Engineer: The target is a DUF806 family protein from Bacillota: MNEYDVFGFLNSDEINNYMNEIRGNEIDVPQIYTGTPDQGFIQNKNAPWIRITAIPGDEVTYADDKRLIEYPRVQIDFWILNYKVEELLKLEQMIYDKMFAHGFERYYKNHNRDVDMTDLQMVQGNFEYQGFSLNED

The starting binder is an antibody Fv: VH: QVQLVQSGAEVKKPGSSVKVSCKASGYTGKVLVVHWVRQAPGQGLEWIGYIVPYYGEAEYNQKFKDKATITADESTNTAYMELSSLRSEDTAVYYCARLKKPPDYWGQGTLVTVSS VL: DIQMTQSPSTLSASVGDRVTITCSASSSLNNVHWYQQKPGKAPKLLIYTTNKLQSGVPARFSGSGSGTEFTLTISSLQPDDFATYYCHQDNYLPLTFGQGTKVEVK

Co-folded model of the target and the binder:
């Protein structure tokens, strides 16, 4: 599991359509980044957008003296206008639900005002792969 | 259906203060964002700021930062706006509103009249 | 701050007229919203996200525009439509409104 796999999880019509609804503008290209967005894009009116950052680590579970399970970790951030708190909580939950469905648990979350873009909040979630899925009954 | 119910009209003398309330009823969610908007007689609409009662944090239009204090009581889903050092130019109808679209919801307005 | 300038400030019209109100923004916006207000009442949302009709709003109302120029159109003015109309932006803080356009009986 890497940031491109997580991009695939989050790049859904559900999430993209909701981000366009919050923004009040239809953008045909997903606003989900594994790096820095174009500088011309980083503006209040273009929020929300998502950033995915892989967290380095080699957490594993052994059985019969062999490596069986790795626990990759990822940070998922998004930016949103300060006053759009109801939208913030819904988007945060949608991201959580997608990650949970693919075997990730959130072990840290935080809401901070962006230092440089003071009209925005940065919403952070750190996720660790646990190897389970909601598709198991 | 969400309703925003405001406190009644106030008549105040210059130099005094007033506190307007805005209670959300029929709101079943955990988090509500309450905006304050004013309208002086015969004038347009001006945004004052907002508060999230659940967090208790308020944000202000810089124009009103020294005039208005926005607070809330999370337990009752009620927002308050206090206007200080009242002057005649503070005479206006003050609305609270939930501006998430669609739909938005507006309180009925509270007329604050400042006269000697 | 984003300045929203409406034109005209006052418009005299008759029932059945086509009415067009414009809103010019000081910076490029993704969208605007339109409100109707009658005397003694709170504003009522008509159009959101430039061109989307709020539930219960008659189809004679429409919105269009992009960038810095937006319009509200009433295709055939009805007696209930004599009111003041405001454009509104929520793309930037502080939130701002146009100064209003009063539509009154000719």
């Amino acid at each position: 599991m890497n940031e491109y796999d997580v991009f695939g999880f989050l790049n859904s019509d559900e999430i993209n359509n909701y981000m366009n609804e919050i923004r009040g503008n239809e953008i045909d290209v997903p606003q989900i980044y594994t790096g820095t967005p174009d500088q011309g894009f980083i503006q209040n009116k273009n929020a929300p957008w998502i950033r995915i950052t892989a967290i380095p680590g080699d957490e594993v579970t052994y059985a019969d003296d062999k490596r069986l399970i790795e626990y990759p970790r990822v940070q998922i951030d998004f930016w949103i206008l300060n006053y759009k708190v109801e939208e913030l909580l819904k988007l945060e939950q949608m991201i959580y639900d997608k990650m949970f469905a693919h075997g990730f648990e959130r072990y840290y979350k935080n809401h901070n005002r962006d230092v440089d873009m003071t009209d925005l909040q940065m919403v952070q979630g750190n996720f660790e792969y646990q190897g389970f899925s909601l598709n198991e009954d | 259906q969400v309703q925003l119910v405001q406190s009644g009209a106030e008549v105040k003398k210059p130099g005094s203060s007033v506190k307007v309330s805005c209670k959300a009823s029929g709101y079943t969610g955990k988090v509500l964002v309450v905006h304050w908007v004013r309208q002086a007689p015969g004038q347009g609409l001006e945004w004052i700021g907002y508060i999230v009662p659940y967090y208790g944090e308020a944000e202000y239009n810089q124009k009103f930062k020294d005039k208005a204090t926005i607070t809330a009581d999370e337990s009752t889903n009620t927002a308050y706006m206090e206007l200080s050092s009242l002057r005649s130019e503070d005479t206006a109808v003050y609305y609270c509103a939930r501006l998430k679209k669609p739909p938005d919801y507006w309180g009925q307005g509270t007329l604050v009249t400042v006269s000697s | 701050d984003i300045q929203m300038t409406q034109s005209p400030s006052t418009l005299s019209a008759s029932v059945g007229d086509r009415v067009t109100i414009t809103c010019s923004a000081s910076s490029s916006l993704n969208n605007v919203h339109w409100y109707q207000q009658k005397p003694g009442k709170a504003p009522k949302l008509l159009i959101y996200t430039t061109n989307k009709l709020q539930s219960g709003v008659p189809a004679r109302f429409s919105g269009s525009g992009s960038g810095t120029e937006f319009t509200l159109t009433i295709s055939s003015l009805q007696p209930d439509d004599f009111a003041t109309y405001y454009c509104h932006q929520d793309n930037y803080l502080p939130l701002t409104f146009g100064q209003g356009t009063k539509v009154e009986v000719k």

Where do they meet?

Analyst: Around target Tyr83, Val85 and Glu86, with further contacts including target Gly24, Asn44, Lys45 and Arg113. Binder residues carry HC or LC, for heavy or light chain, and numbering is sequential along each chain. All complexes and binding outcomes here are computed, not measured. Each variant builds on the template, the best design so far.

Engineer: Are HC tyrosine 50 to glutamine, LC aspartate 90 to glycine and LC leucine 93 to tyrosine favourable together?

Analyst: No, they are predicted to be strongly unfavourable. All three original residues contact target Tyr83, and the variant has no reliable pose. Disrupting that ring's surroundings is a plausible cause.

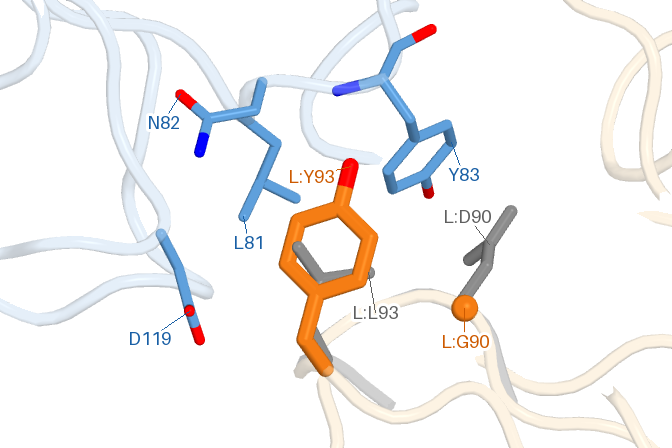
LC leucine 93 to tyrosine and aspartate 90 to glycine are overlaid on the earlier pose near target Tyr83 and Asp119, with old side chains gray, new ones orange and target residues blue. Dashes in these pictures mark polar contacts in a single prediction; the description keeps to bonds found in a majority of the models.

Engineer: Is HC tyrosine 50 to isoleucine worth pursuing alone?

Analyst: No, predicted binding is far worse. The tyrosine rests against target Tyr83, whereas isoleucine yields no convincing complex. A branched aliphatic group probably cannot replace that aromatic contact.

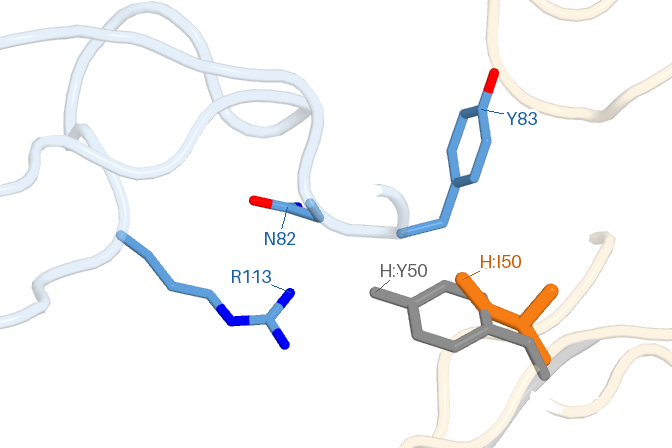
HC tyrosine 50 to isoleucine is overlaid on the earlier pose near target Asn82, Tyr83 and Arg113.

Engineer: Would HC glutamate 59 to tyrosine, arginine 98 to lysine and lysine 100 to arginine weaken binding?

Analyst: Yes, greatly, in the prediction. In the template, HC Glu59 and HC Arg98 form salt bridges with target Arg113 and Glu86 respectively, while HC Lys100 touches target Glu86 and Glu87. The variant's placement is uncertain, and no single substitution can be blamed.

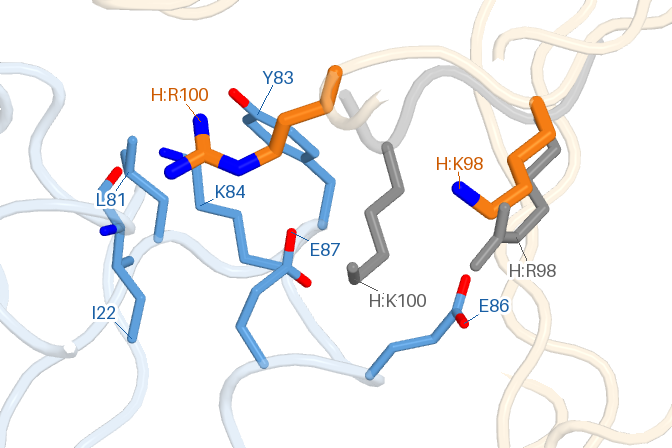
HC arginine 98 to lysine and lysine 100 to arginine are overlaid on the earlier pose near target Glu86 and Glu87.

Engineer: Is it favourable to combine HC tyrosine 27 to histidine, HC tyrosine 50 to phenylalanine and LC threonine 49 to aspartate?

Analyst: Yes, predicted binding improves, and this becomes the template. HC Phe50 keeps a ring against target Tyr83 and also meets target Asn82, while LC Asp90 gains a side-chain hydrogen bond to that tyrosine. HC His27 and LC Asp49 only graze the target, so the phenylalanine may contribute, but its effect is not isolated.

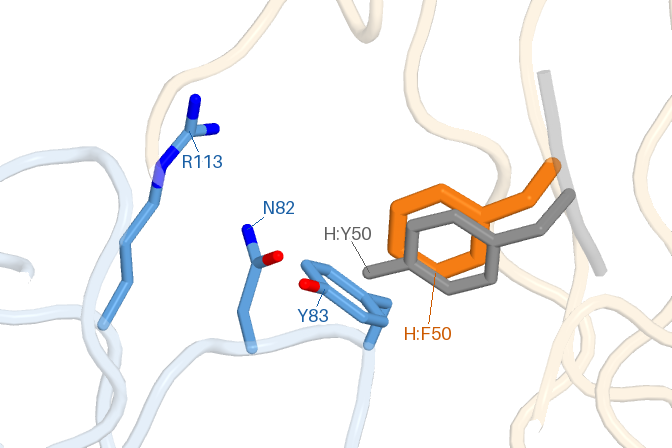
HC tyrosine 50 to phenylalanine is shown beside target Asn82, Tyr83 and Arg113.

Engineer: Is LC aspartate 49 to glutamine worth pursuing?

Analyst: No, it is expected to bind far worse. The aspartate only brushes target Gly24, yet glutamine leaves no dependable pose. Length or charge may matter, but the contacts do not explain it.

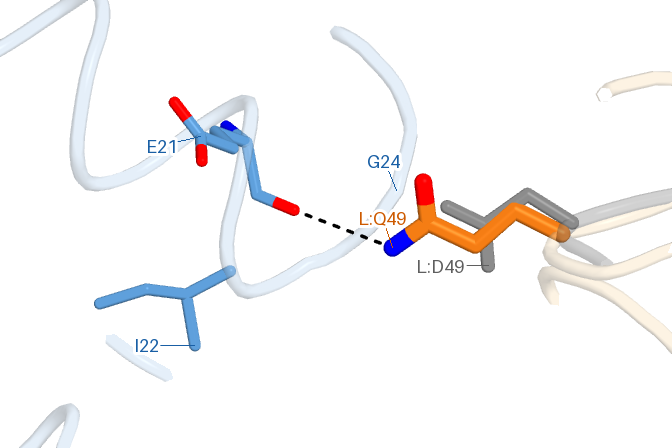
LC aspartate 49 to glutamine is shown near target Glu21, Ile22 and Gly24.

Engineer: Would a variant with HC valine 33 to phenylalanine, HC glutamate 59 to isoleucine and LC asparagine 30 to glutamine bind less well?

Analyst: Yes, far less well, as modelled. The original residues respectively touch target Val85, pair with target Arg113 and hydrogen-bond to the backbone of target Arg23 and Lys45. No clear pose emerges, perhaps because larger side chains crowd these contacts.

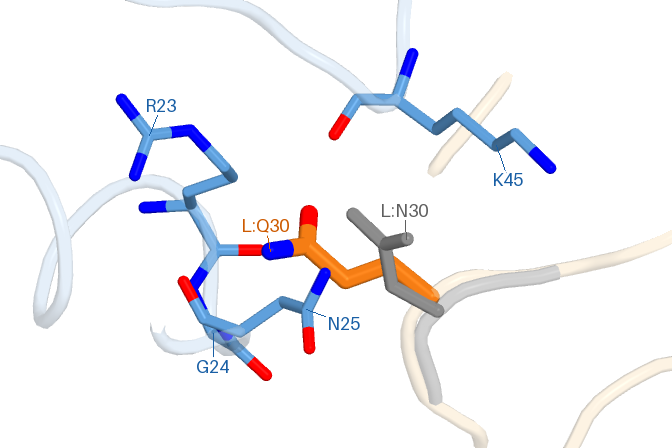
LC asparagine 30 to glutamine is overlaid on the earlier pose near target Arg23, Asn25 and Lys45.

Engineer: Is HC lysine 100 to glycine favourable?

Analyst: No, it is predicted to be unfavourable. The lysine's salt bridge to target Glu86 disappears, glycine makes no lasting contact, and LC Leu93 slips off target Tyr83. Either loss could contribute.

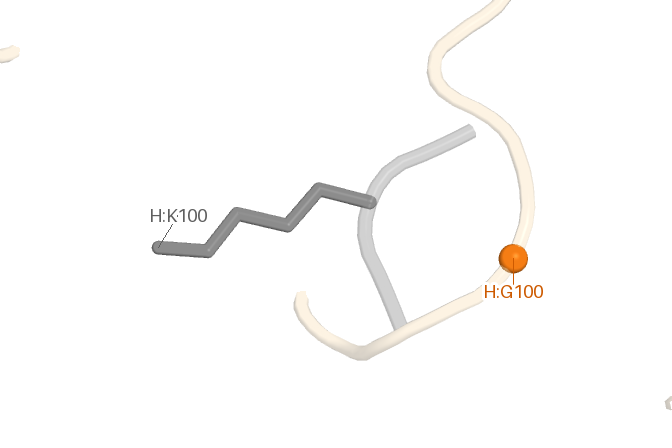
HC lysine 100 to glycine is shown with the old binder overlaid on the new pose.

Engineer: Is LC asparagine 91 to leucine worth pursuing?

Analyst: Yes, predicted binding is far better, making this the template. Leucine keeps the backbone hydrogen bond to target Asn44 and adds packing against target Asn44 and Lys45. Polar residues have carbon-rich stretches too, and leucine probably covers these.

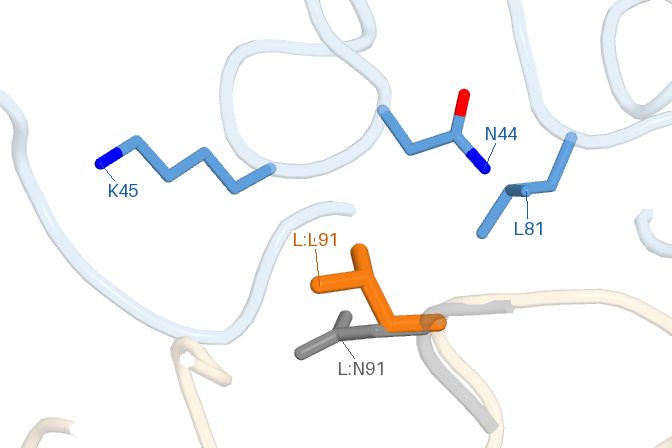
LC asparagine 91 to leucine is shown beside target Asn44, Lys45 and Leu81.

Engineer: Would HC phenylalanine 50 to lysine, HC lysine 100 to glutamate and LC asparagine 31 to serine weaken binding?

Analyst: Yes, the predicted drop is large. HC Lys50 still touches target Tyr83 but loses target Asn82, and LC Ser31 lacks the hydrogen bond to target Gly24. HC Glu100 forfeits the salt bridge and puts negative charge near target Glu86 and Glu87, which may repel it.

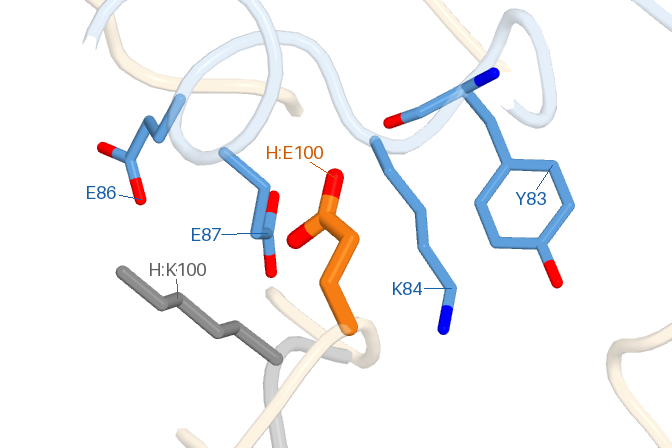
HC lysine 100 to glutamate is shown near target Tyr83, Lys84, Glu86 and Glu87.

Engineer: Are HC valine 52 to isoleucine, LC leucine 91 to tyrosine and LC tyrosine 92 to proline favourable?

Analyst: No, the prediction is very unfavourable. HC Val52 lies against target Val85, and both original LC residues against target Asn44. The variant has no trustworthy placement. Added bulk or proline's backbone constraint could be responsible.

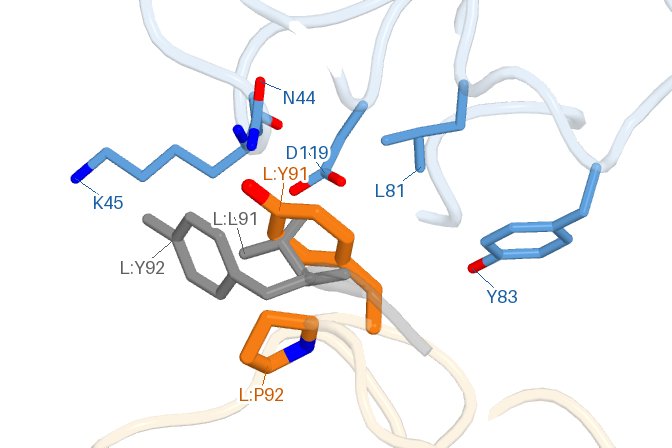
LC leucine 91 to tyrosine and tyrosine 92 to proline are shown near target Asn44, Lys45 and Tyr83.

Engineer: Is the variant with HC valine 31 to alanine, tyrosine 55 to phenylalanine and alanine 58 to threonine worth pursuing?

Analyst: Yes, it is predicted to bind better and becomes the template. HC Ala31 touches target Glu86, whereas valine touched target Leu89. HC Phe55 settles against target Val85 and His111, where tyrosine made only glancing contact, and HC Thr58 adds a backbone hydrogen bond to target Arg113. The combination gains even though HC Lys100 loses its salt bridge.

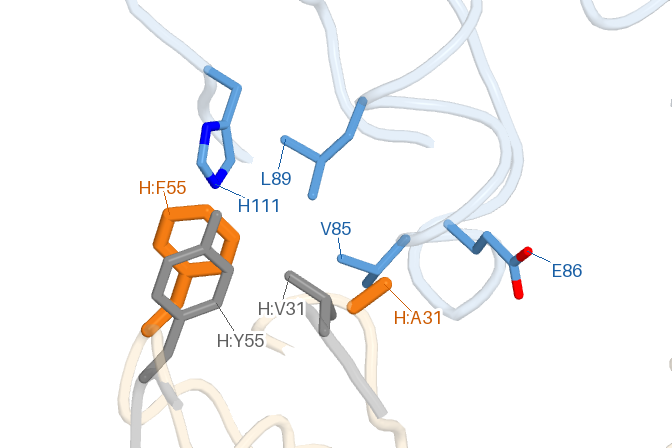
HC valine 31 to alanine and tyrosine 55 to phenylalanine are shown near target Val85, Glu86, Leu89 and His111.

Engineer: Would HC threonine 58 to aspartate, HC glutamate 59 to leucine and LC aspartate 90 to glutamate bind less well than the template?

Analyst: No, predicted binding is about the same, so the template stays. HC Asp58 keeps the backbone bond to target Arg113, and HC Leu59 replaces the salt bridge there with packing. LC Glu90 retains only the backbone bond to target Tyr83. New contacts from HC Ala31 and HC Lys100 may offset the losses.

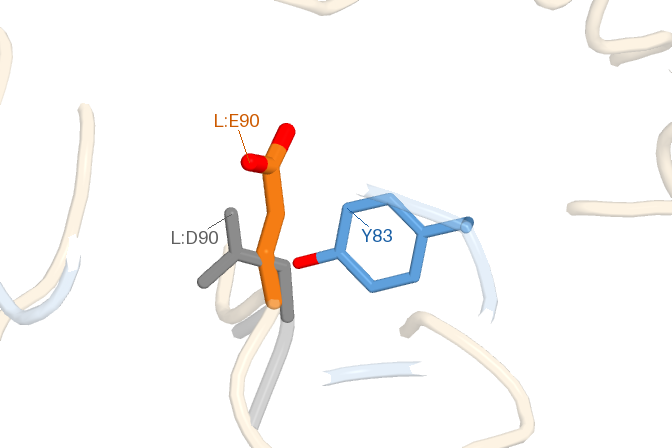
LC aspartate 90 to glutamate is shown beside target Tyr83.

Engineer: Are HC phenylalanine 55 to leucine, HC glutamate 59 to arginine and LC asparagine 31 to arginine favourable?

Analyst: No, they are computed to be highly unfavourable. No credible pose replaces the old contacts with target Val85, His111, Arg113 and Gly24. HC Arg59 might repel target Arg113, and LC Arg31 might crowd target Gly24.

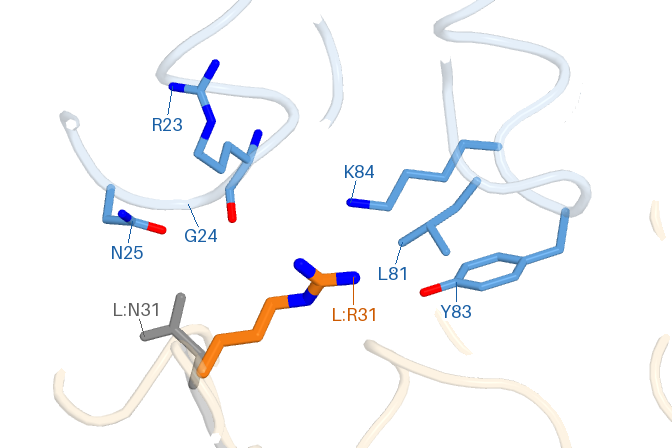
LC asparagine 31 to arginine is overlaid on the earlier pose near target Arg23, Gly24 and Asn25.

Engineer: Is LC leucine 91 to phenylalanine worth pursuing?

Analyst: No, expected binding is far worse. Leucine fits against target Asn44 and Lys45, but phenylalanine gives no reliable complex. As with the earlier tyrosine here, a rigid ring may be too bulky.

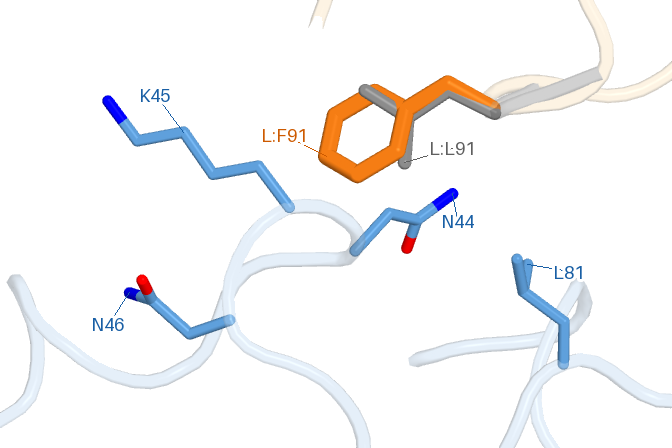
LC leucine 91 to phenylalanine is overlaid on the earlier pose near target Asn44, Lys45 and Leu81.

Engineer: Which design is best overall?

Analyst: The current template, with a confidently modelled interface and far better predicted binding than the start. It carries HC His27, Ala31, Phe50, Phe55 and Thr58, plus LC Asp49 and Leu91: VH: QVQLVQSGAEVKKPGSSVKVSCKASGHTGKALVVHWVRQAPGQGLEWIGFIVPYFGETEYNQKFKDKATITADESTNTAYMELSSLRSEDTAVYYCARLKKPPDYWGQGTLVTVSS VL: DIQMTQSPSTLSASVGDRVTITCSASSSLNNVHWYQQKPGKAPKLLIYDTNKLQSGVPARFSGSGSGTEFTLTISSLQPDDFATYYCHQDLYLPLTFGQGTKVEVK

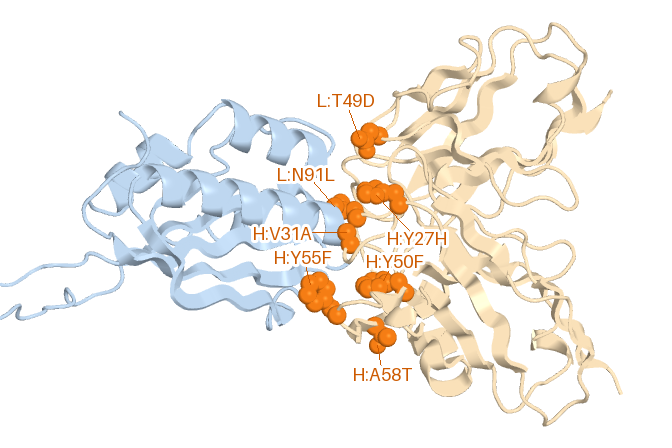
The final complex shows the target in pale blue and the binder in pale orange, with side chains that differ from the start as orange spheres.

Engineer: What does this target want from a binder?

Analyst: The predictions favour surrounding target Tyr83 with an aromatic ring at HC 50, alongside HC His35, LC Asp90 and LC Leu93. Leucine at LC 91, against target Asn44 and Lys45, is the clearest single gain. Hydrophobic HC Val33, Val52 and Phe55 cover target Val85, while LC Asn30 and Asn31 hydrogen-bond around target Gly24. HC Arg98 and Glu59 complement target Glu86 and Arg113, although the latter bridge appears replaceable.

They disfavour rings at LC 91, nonaromatic residues at HC 50, glutamine at LC 49 and glycine at HC 100. Charge reversals at HC 59 and HC 100 also look risky, though that evidence comes only from combined substitutions.